# A minibinder against hexitol phosphatase HxpB

The target was hexitol phosphatase HxpB from a Bacteroidota bacterium.

Target sequence: MLALIKAVIFDMDGVIIDSEPLWERAMVKGFKQFGMPVSAEDCRLTMGRRINEVVDMWVKHHNVTKFTSAEIELAIMDNLIEFIDTEGKAIEGVLDLFEFCKEKDLKIGLATSSSERLMNTVLHKLHLKNDFDSTVSAEHLKYGKPHPEVFLVCAANIGVLPEECMVIEDSVNGAIAAKAARMQLTVVPDPGTKNPEKFVIADHTLPNMAAVLTLFKSLLR

Starting binder sequence: MKEEEIKKVLKEIDIQILDVKQELDQLRVILDAFPPEVRKFYIEDFEEAVKKLEELIEKLRELIK

Predicted starting complex, target first:
Amino acid sequence: MLALIKAVIFDMDGVIIDSEPLWERAMVKGFKQFGMPVSAEDCRLTMGRRINEVVDMWVKHHNVTKFTSAEIELAIMDNLIEFIDTEGKAIEGVLDLFEFCKEKDLKIGLATSSSERLMNTVLHKLHLKNDFDSTVSAEHLKYGKPHPEVFLVCAANIGVLPEECMVIEDSVNGAIAAKAARMQLTVVPDPGTKNPEKFVIADHTLPNMAAVLTLFKSLLR
Amino acid sequence: MKEEEIKKVLKEIDIQILDVKQELDQLRVILDAFPPEVRKFYIEDFEEAVKKLEELIEKLRELIK
């Protein structure tokens, strides 16, 4: 039943780390490094999309032939790593939630669409490297969110059944992935979500991590 | 003027194509894993994304007439 939760699986961006403003700055800087007139407003219009698709689109839009999309993506990633190393900060309340999960002897997973390089940078910056029973990046998986593979791999690595997992997510793609994995789902919506009615699939939709902690205290005695 | 308006519409089209792709990715998973009443929200969002793209293309055609 609901009292059978044995693992909590966290998404990374927008759940553990407040990375969206850093993504925007990293993209603006990266496009500028290649002489591309992609503004902060342009970057905000494409927020939440796969970086390779965004870069490919802008390369095509501006008829860039001198540089590859891969070169531009690498520069954006380098900028983002630098910004996380210097300015990265945990989402308010998430560290308290981590401590509660540890106090309850829950298994703790991380499942992210971000690269292993970015994931490792975030975990280093936030001093969380040793706090996860499993960390999974979709970078080398066949599928990314909204496909459930990243969550299923994480649960398998931990040694728990999908129905024993509670996922914490902020995105529609992540929410779909979690429910498709047949896991329980708590969503703290990204404020920029276009179609928040799609979160109807979540078991819980809550405004912040403090509310998640309150819920977990109720559910996980 | 018109040239600037054309460039703006082309940018909007390129961005809308990304939205259509995202809606399709979501729909592919939803059709396999969720009941019909949930599917409706995702089908409607995909249809709206396509409709918006059609409108942008028509706007472009009027500008280059």

All structures and binding effects described here were computed rather than measured, and they may be mistaken.

## Around the target's Ile176 and Ile201

The first candidate combined the binder mutations Ile30→Phe and Phe34→Val, and it ranked lower than the starting design, which remained the baseline. Ile30, in helix 1, had rested against the target's Ile176, and Phe34, in the following loop, against the target's Lys179 and Ile201. The mutant could not be placed reliably. Enlarging one side chain while shrinking its neighbour may have spoiled the fit, but the two effects could not be separated.

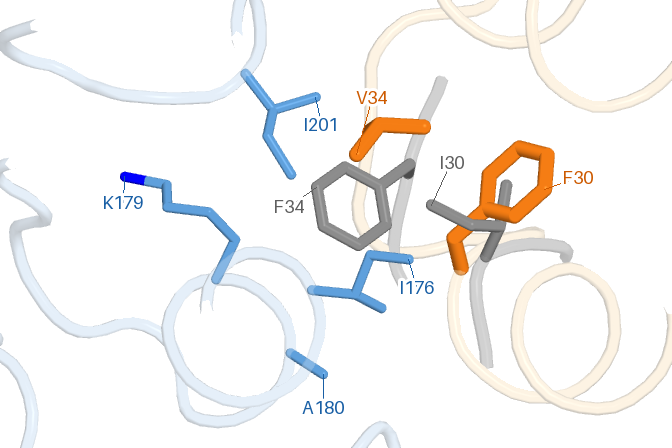
Ile30→Phe and Phe34→Val near the target's Ile176, Lys179, Ala180 and Ile201, with old side chains in gray, new ones in orange and target residues in blue. Dashes in these pictures mark polar contacts in a single prediction; some don't hold up in repeat predictions, and the text doesn't count them.

Gln22→Glu with Gln26→Ser, both in helix 1, was predicted to diminish binding. Gln22 had only grazed the target, whereas Gln26 had hydrogen-bonded to the target's Asn173 and Lys198 and lain against its Ile176. Again the model gave no dependable binding mode. Serine was plausibly too short to replace those contacts, although the added negative charge could also have contributed.

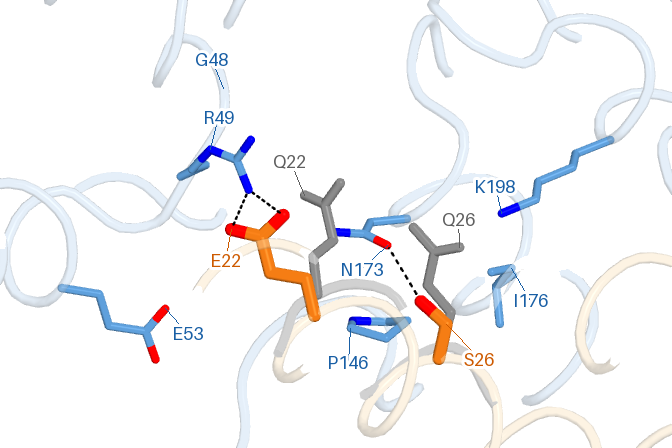
Gln22→Glu and Gln26→Ser with the target's Arg49, Asn173, Ile176 and Lys198.

A candidate carrying Lys7→Phe and Phe34→Met ranked higher and became the baseline. Near the start of helix 1, Lys7 had hardly reached the target's His61, while the phenylalanine lay against both His61 and His62, suitable partners for an aromatic ring. Met34 kept the loop's contact with the target's Ile201 but lost Lys179. Elsewhere, binder Lys21 gained a salt bridge to the target's Glu53, and binder Asp45 a hydrogen bond to its Asn195. Neither mutation could be credited alone.

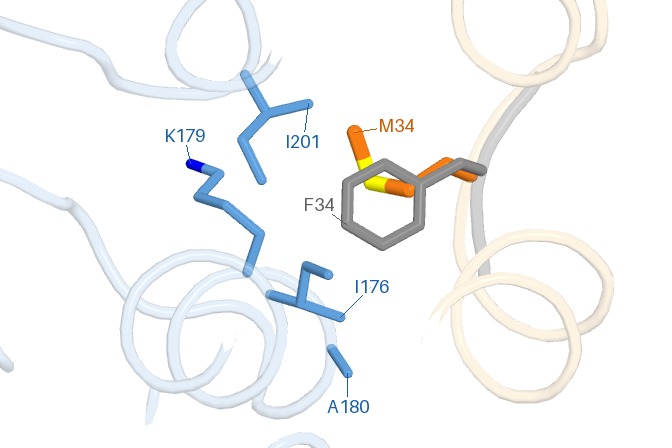
Phe34→Met with the target's Ile176, Lys179, Ala180 and Ile201.

## Along helix 1 and into helix 2

Leu18→Gln, in the middle of helix 1, was inferior to the new baseline by the score. The leucine had nestled against the target's Arg49 and Met57. Glutamine stayed beside Arg49 and gained a backbone hydrogen bond with it, but lost Met57, and the salt bridge from binder Lys21 disappeared too. The polar contact apparently did not repay the loss of hydrophobic packing against methionine.

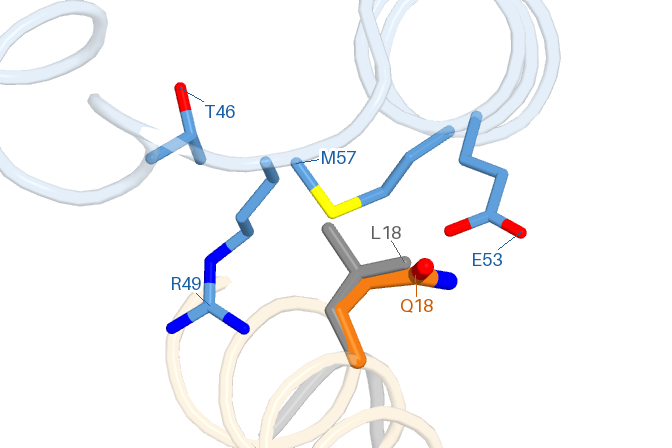
Leu18→Gln with the target's Thr46, Arg49, Glu53 and Met57.

Pairing Leu10→Phe with Gln26→Tyr gave a candidate that ranked lower. Binder position 10 only brushed the target's His61 with either residue. Tyr26 spread onto the target's Pro146 and Val172 and kept the hydrogen bond to Asn173, but gave up the one to Lys198. Binder Asp14 and Asp45 also lost hydrogen bonds, to the target's His61 and Asn195 respectively. The broader footprint may not have compensated for these polar losses.

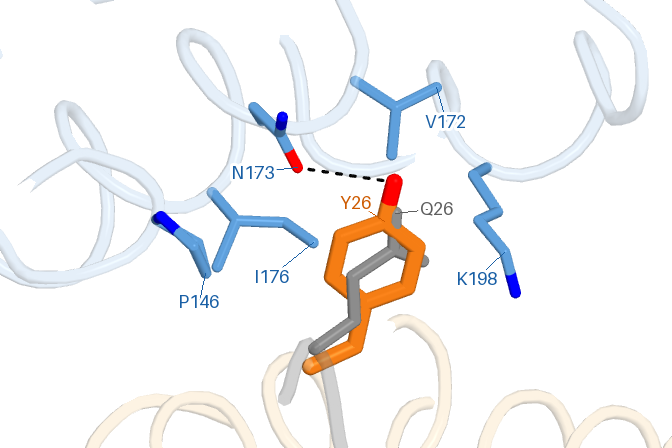
Gln26→Tyr with the target's Pro146, Val172, Asn173, Ile176 and Lys198.

Arg39→Gln, in helix 2, was predicted to boost binding and was carried into the baseline. Neither side chain made lasting contact with the target. Binder Leu18 regained contact with the target's Glu53 and binder Met34 switched from its Ile201 to its Lys179, while the polar links that binder Lys21 and Asp45 had acquired were lost. These shifts did not clearly explain the gain, which may have been an indirect effect of removing a positive charge.

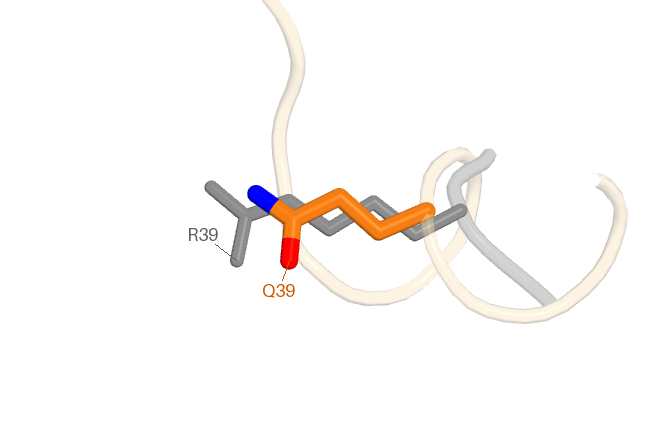
Arg39→Gln, with no target residue near enough to be drawn.

With Asp19→Glu, the ranking hardly moved, and the baseline kept its aspartate. Both acids formed salt bridges from the middle of helix 1 to the target's Arg49 and Lys194. Those long, flexible partners could presumably accommodate the extra methylene group.

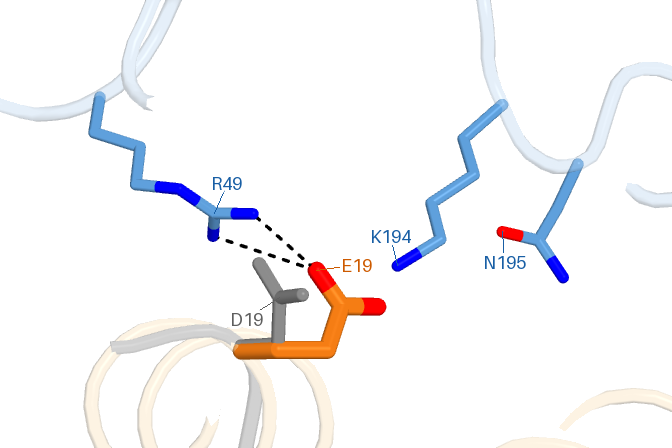
Asp19→Glu with the target's Arg49, Lys194 and Asn195.

The candidate with Ile15→Lys and Tyr42→Glu ranked far lower. Ile15, in helix 1, had touched the target's Leu45. Tyr42, in helix 2, had lain against the target's Ile176 and Lys198 and hydrogen-bonded to the Lys198 backbone. The mutant had no trustworthy placement. Both mutations put charges where largely nonpolar side chains had packed, so either or both could have been responsible.

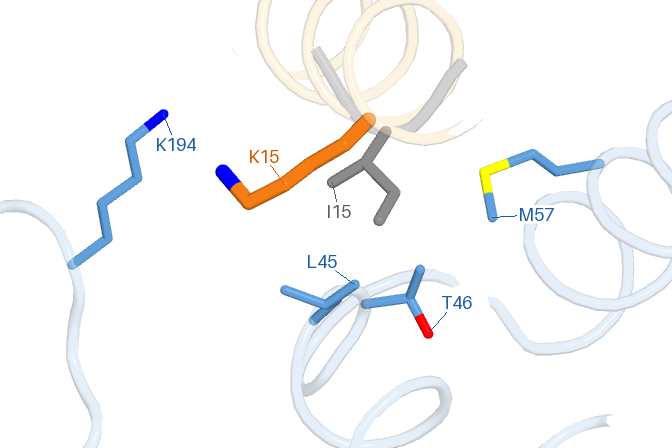
Ile15→Lys with the target's Leu45, Thr46, Met57 and Lys194.

Gln26→Ile on its own was predicted to diminish binding sharply. Isoleucine preserved the contact with the target's Ile176, but its hydrocarbon side chain could not hydrogen-bond to Asn173 or Lys198. Because this mutation was isolated, it gave direct reason to think that the site needed glutamine's polar tip as well as its packing surface.

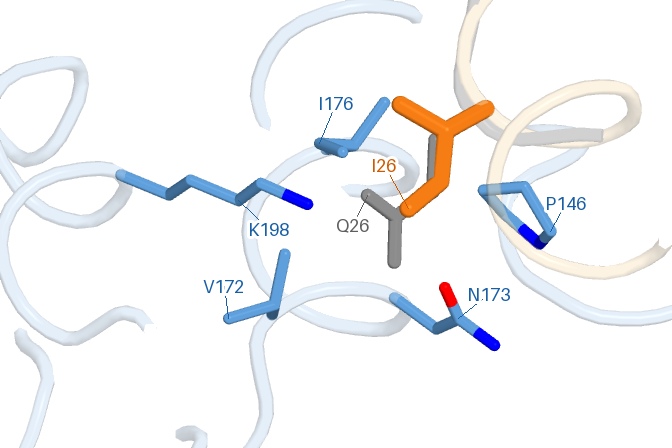
Gln26→Ile with the target's Pro146, Val172, Asn173, Ile176 and Lys198.

## Facing the target's His61

Asp14→Glu left predicted binding essentially unchanged and was not adopted. Both acids, early in helix 1, touched the target's Met57 and hydrogen-bonded to His61. The longer glutamate also leaned on His61, but with the same polar interaction in place, that seemed to add little.

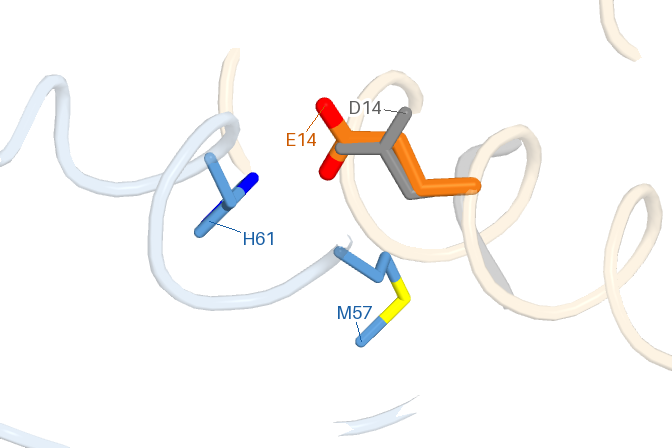
Asp14→Glu with the target's Met57 and His61.

The candidate bearing Phe7→Asn ranked about level with the baseline, so phenylalanine stayed. Asparagine lost the packing against the target's His61 and His62, keeping only a marginal touch on His61, and binder Asp25 came close to the like-charged target Glu53. The aromatic contacts therefore appeared dispensable here, a reason for caution in attributing the earlier gain to Phe7.

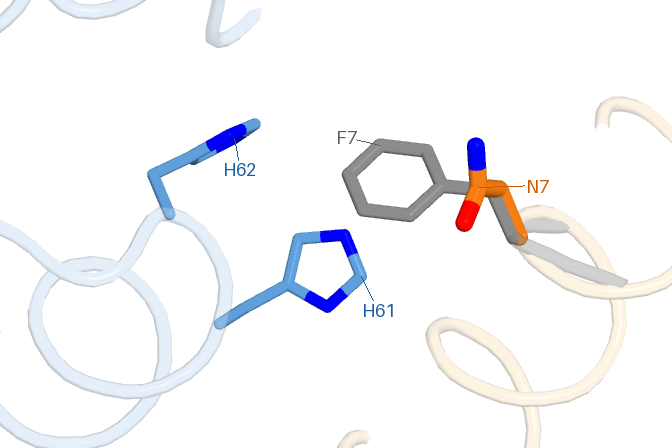
Phe7→Asn with the target's His61 and His62.

Lys11→Met made no real difference by the score, and the baseline was retained. Methionine forfeited the salt bridge from helix 1 to the target's Asp42 but still lay against its Trp58 and His61. The aliphatic stem of the lysine may have been the useful part, since methionine offered a similar surface without the charge.

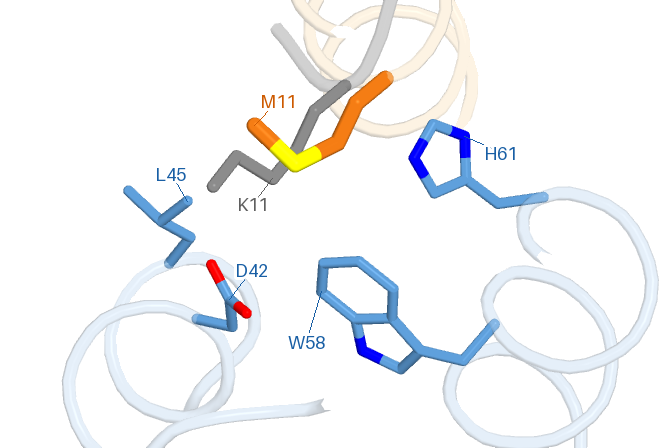
Lys11→Met with the target's Asp42, Leu45, Trp58 and His61.

## The middle and far end of helix 1

Together, Gln26→Thr and Val29→Phe were far inferior by the score. Gln26 had linked the target's Asn173 and Lys198, and Val29 had fitted against its Pro146 and Ile176. No convincing complex emerged for the mutant. Threonine probably lacked the reach of glutamine, and the ring may have crowded the space that valine had filled, but their shares of the damage were unknown.

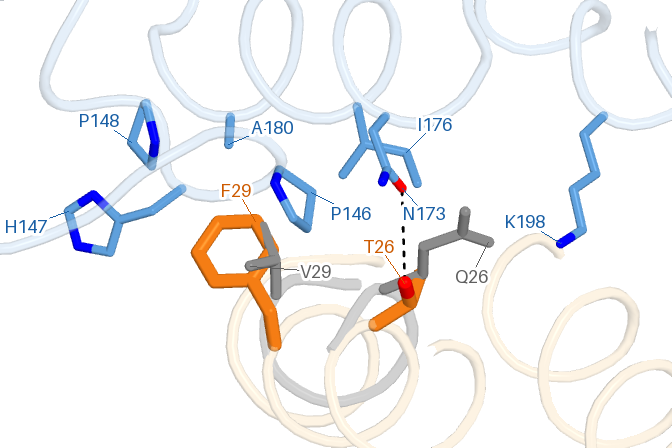
Gln26→Thr and Val29→Phe with the target's Pro146, His147, Asn173, Ile176 and Lys198.

Asp19→Pro with Ile30→Leu also ranked far lower. The original residues had supplied salt bridges to the target's Arg49 and Lys194 and nonpolar contact with its Ile176, respectively. The mutant's position on the target was uncertain. Proline was the likelier cause, because it removed the charge and tends to kink a helix, although the leucine was never tested alone.

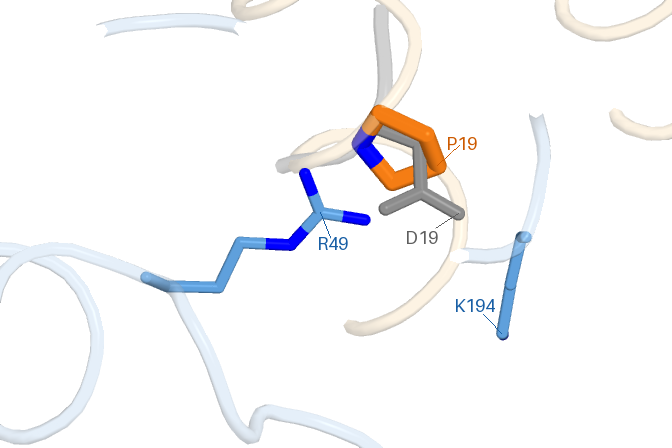
Asp19→Pro with the target's Arg49 and Lys194.

A large drop in predicted binding followed Glu23→Arg and Ile30→Asp. Glu23 had formed a salt bridge with the target's Lys198 and Ile30 had touched its Ile176, but neither replacement engaged the target consistently. Binder Ala33 and Met34 also lost their contacts with the target's Ala180 and Lys179. A positive charge facing lysine and an acid facing isoleucine were both plausible liabilities, and a new hydrogen bond from binder Gln22 to the target's Arg49 did not rescue the candidate.

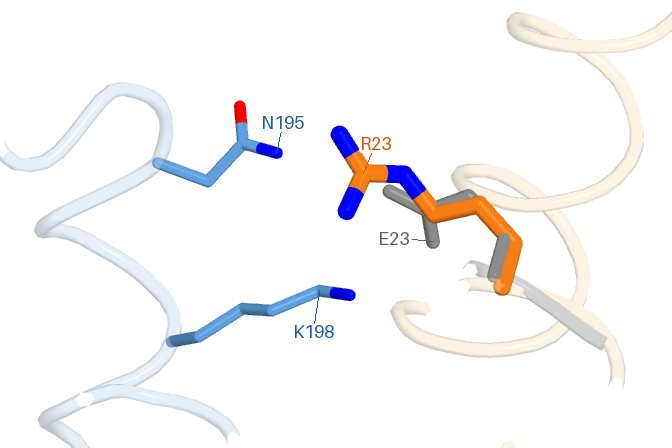
Glu23→Arg with the target's Asn195 and Lys198.

Combining Phe7→Ser with Gln26→Thr placed the candidate far below the baseline. Ser7 fell away from the target's histidines. Thr26 hydrogen-bonded to the target's Asn173 but reached neither Lys198 nor Ile176. Binder Tyr42 also lost its hydrogen bond to the target's Lys198 backbone, and binder Asp19 its salt bridge to Lys194. Since asparagine had been tolerated at position 7, threonine was the stronger suspect, though this pair could not prove it.

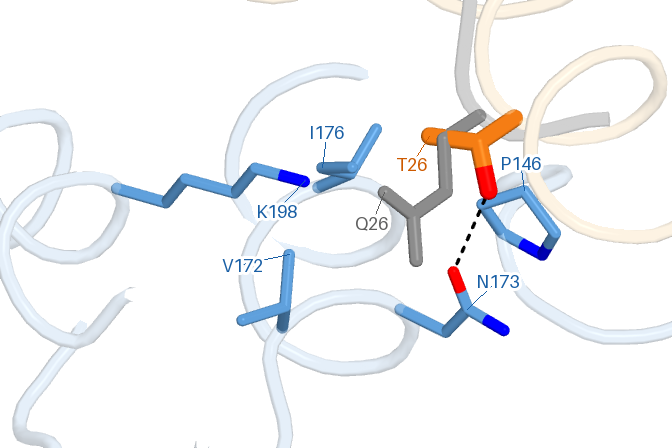
Gln26→Thr with the target's Pro146, Val172, Asn173, Ile176 and Lys198.

## Around the target's Lys194 to Lys198

Ile30→Val with Asp45→Phe was superior by the score and became the baseline. The smaller Val30 still touched the target's Ile176. In helix 2, Asp45 had formed a salt bridge with the target's Lys198 but had also sat close to its negatively charged Glu197. Phenylalanine removed both charge interactions and lay across Asn195, Glu197 and Lys198. Binder Met34 gained contacts with the target's Ile176 and Ile201, and binder Phe41 with its Glu197. Relief of repulsion and wider packing could explain the gain, but neither mutation was isolated.

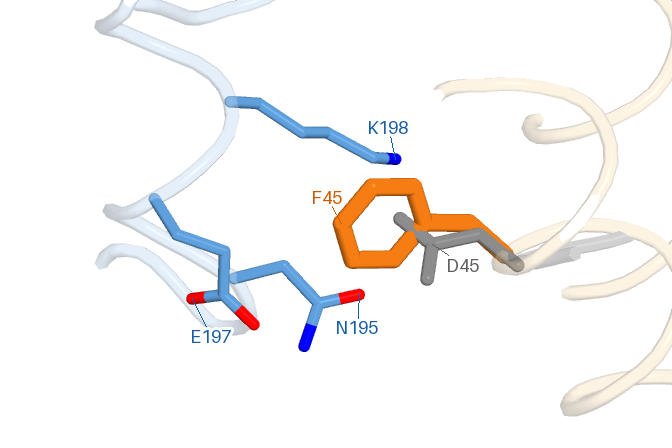
Asp45→Phe with the target's Asn195, Glu197 and Lys198.

Asp19→Glu, tried again on this baseline, ranked about the same and was not kept. The salt bridges to the target's Arg49 and Lys194 persisted, again suggesting that either length of acid would serve.

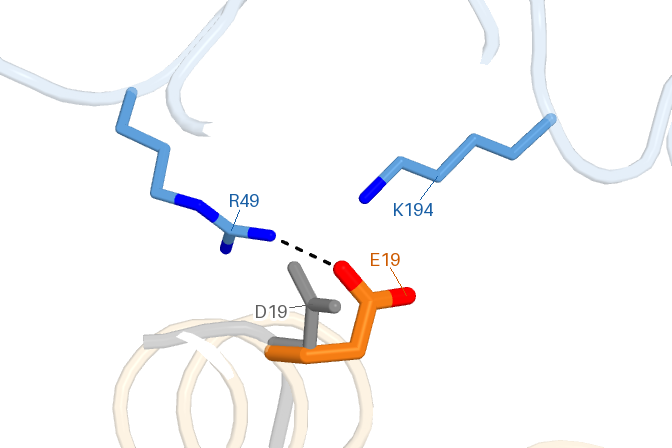
Asp19→Glu with the target's Arg49 and Lys194.

## The whole interface

The best design carried Lys7→Phe, Ile30→Val, Phe34→Met, Arg39→Gln and Asp45→Phe. It ranked far higher than the starting design, and its interface was predicted with confidence.

Final binder sequence: MKEEEIFKVLKEIDIQILDVKQELDQLRVVLDAMPPEVQKFYIEFFEEAVKKLEELIEKLRELIK

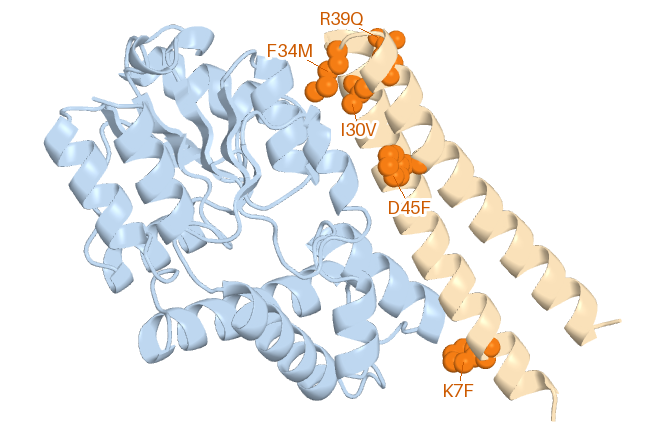
The final complex, with the target in pale blue, the binder in pale orange and side chains that differ from the start as orange spheres.

The predictions most clearly favored glutamine at binder position 26, where it could hydrogen-bond to the target's Asn173 and Lys198 while resting on Ile176. Every candidate that replaced it ranked lower. They also favored leucine over glutamine at position 18, against the target's Met57. Either acid served at binder position 14, facing the target's His61, and at 19, facing its Arg49 and Lys194. Binder positions 7 and 11 tolerated the loss of aromatic packing and a salt bridge, respectively, and glutamine was preferred to arginine at 39 for no evident structural reason.

The remaining preferences rested on paired mutations and were less certain. The predictions favored a nonpolar residue at binder position 15, small aliphatic residues at 29 and 30 with methionine at 34 around the target's Ile176, and Glu23, Tyr42 and Phe45 around its Lys198. They argued against proline within helix 1, charges at the packing positions 15, 30 and 42, aromatic bulk at 29 or 30, and like charges opposite the target's Glu197 or Lys198.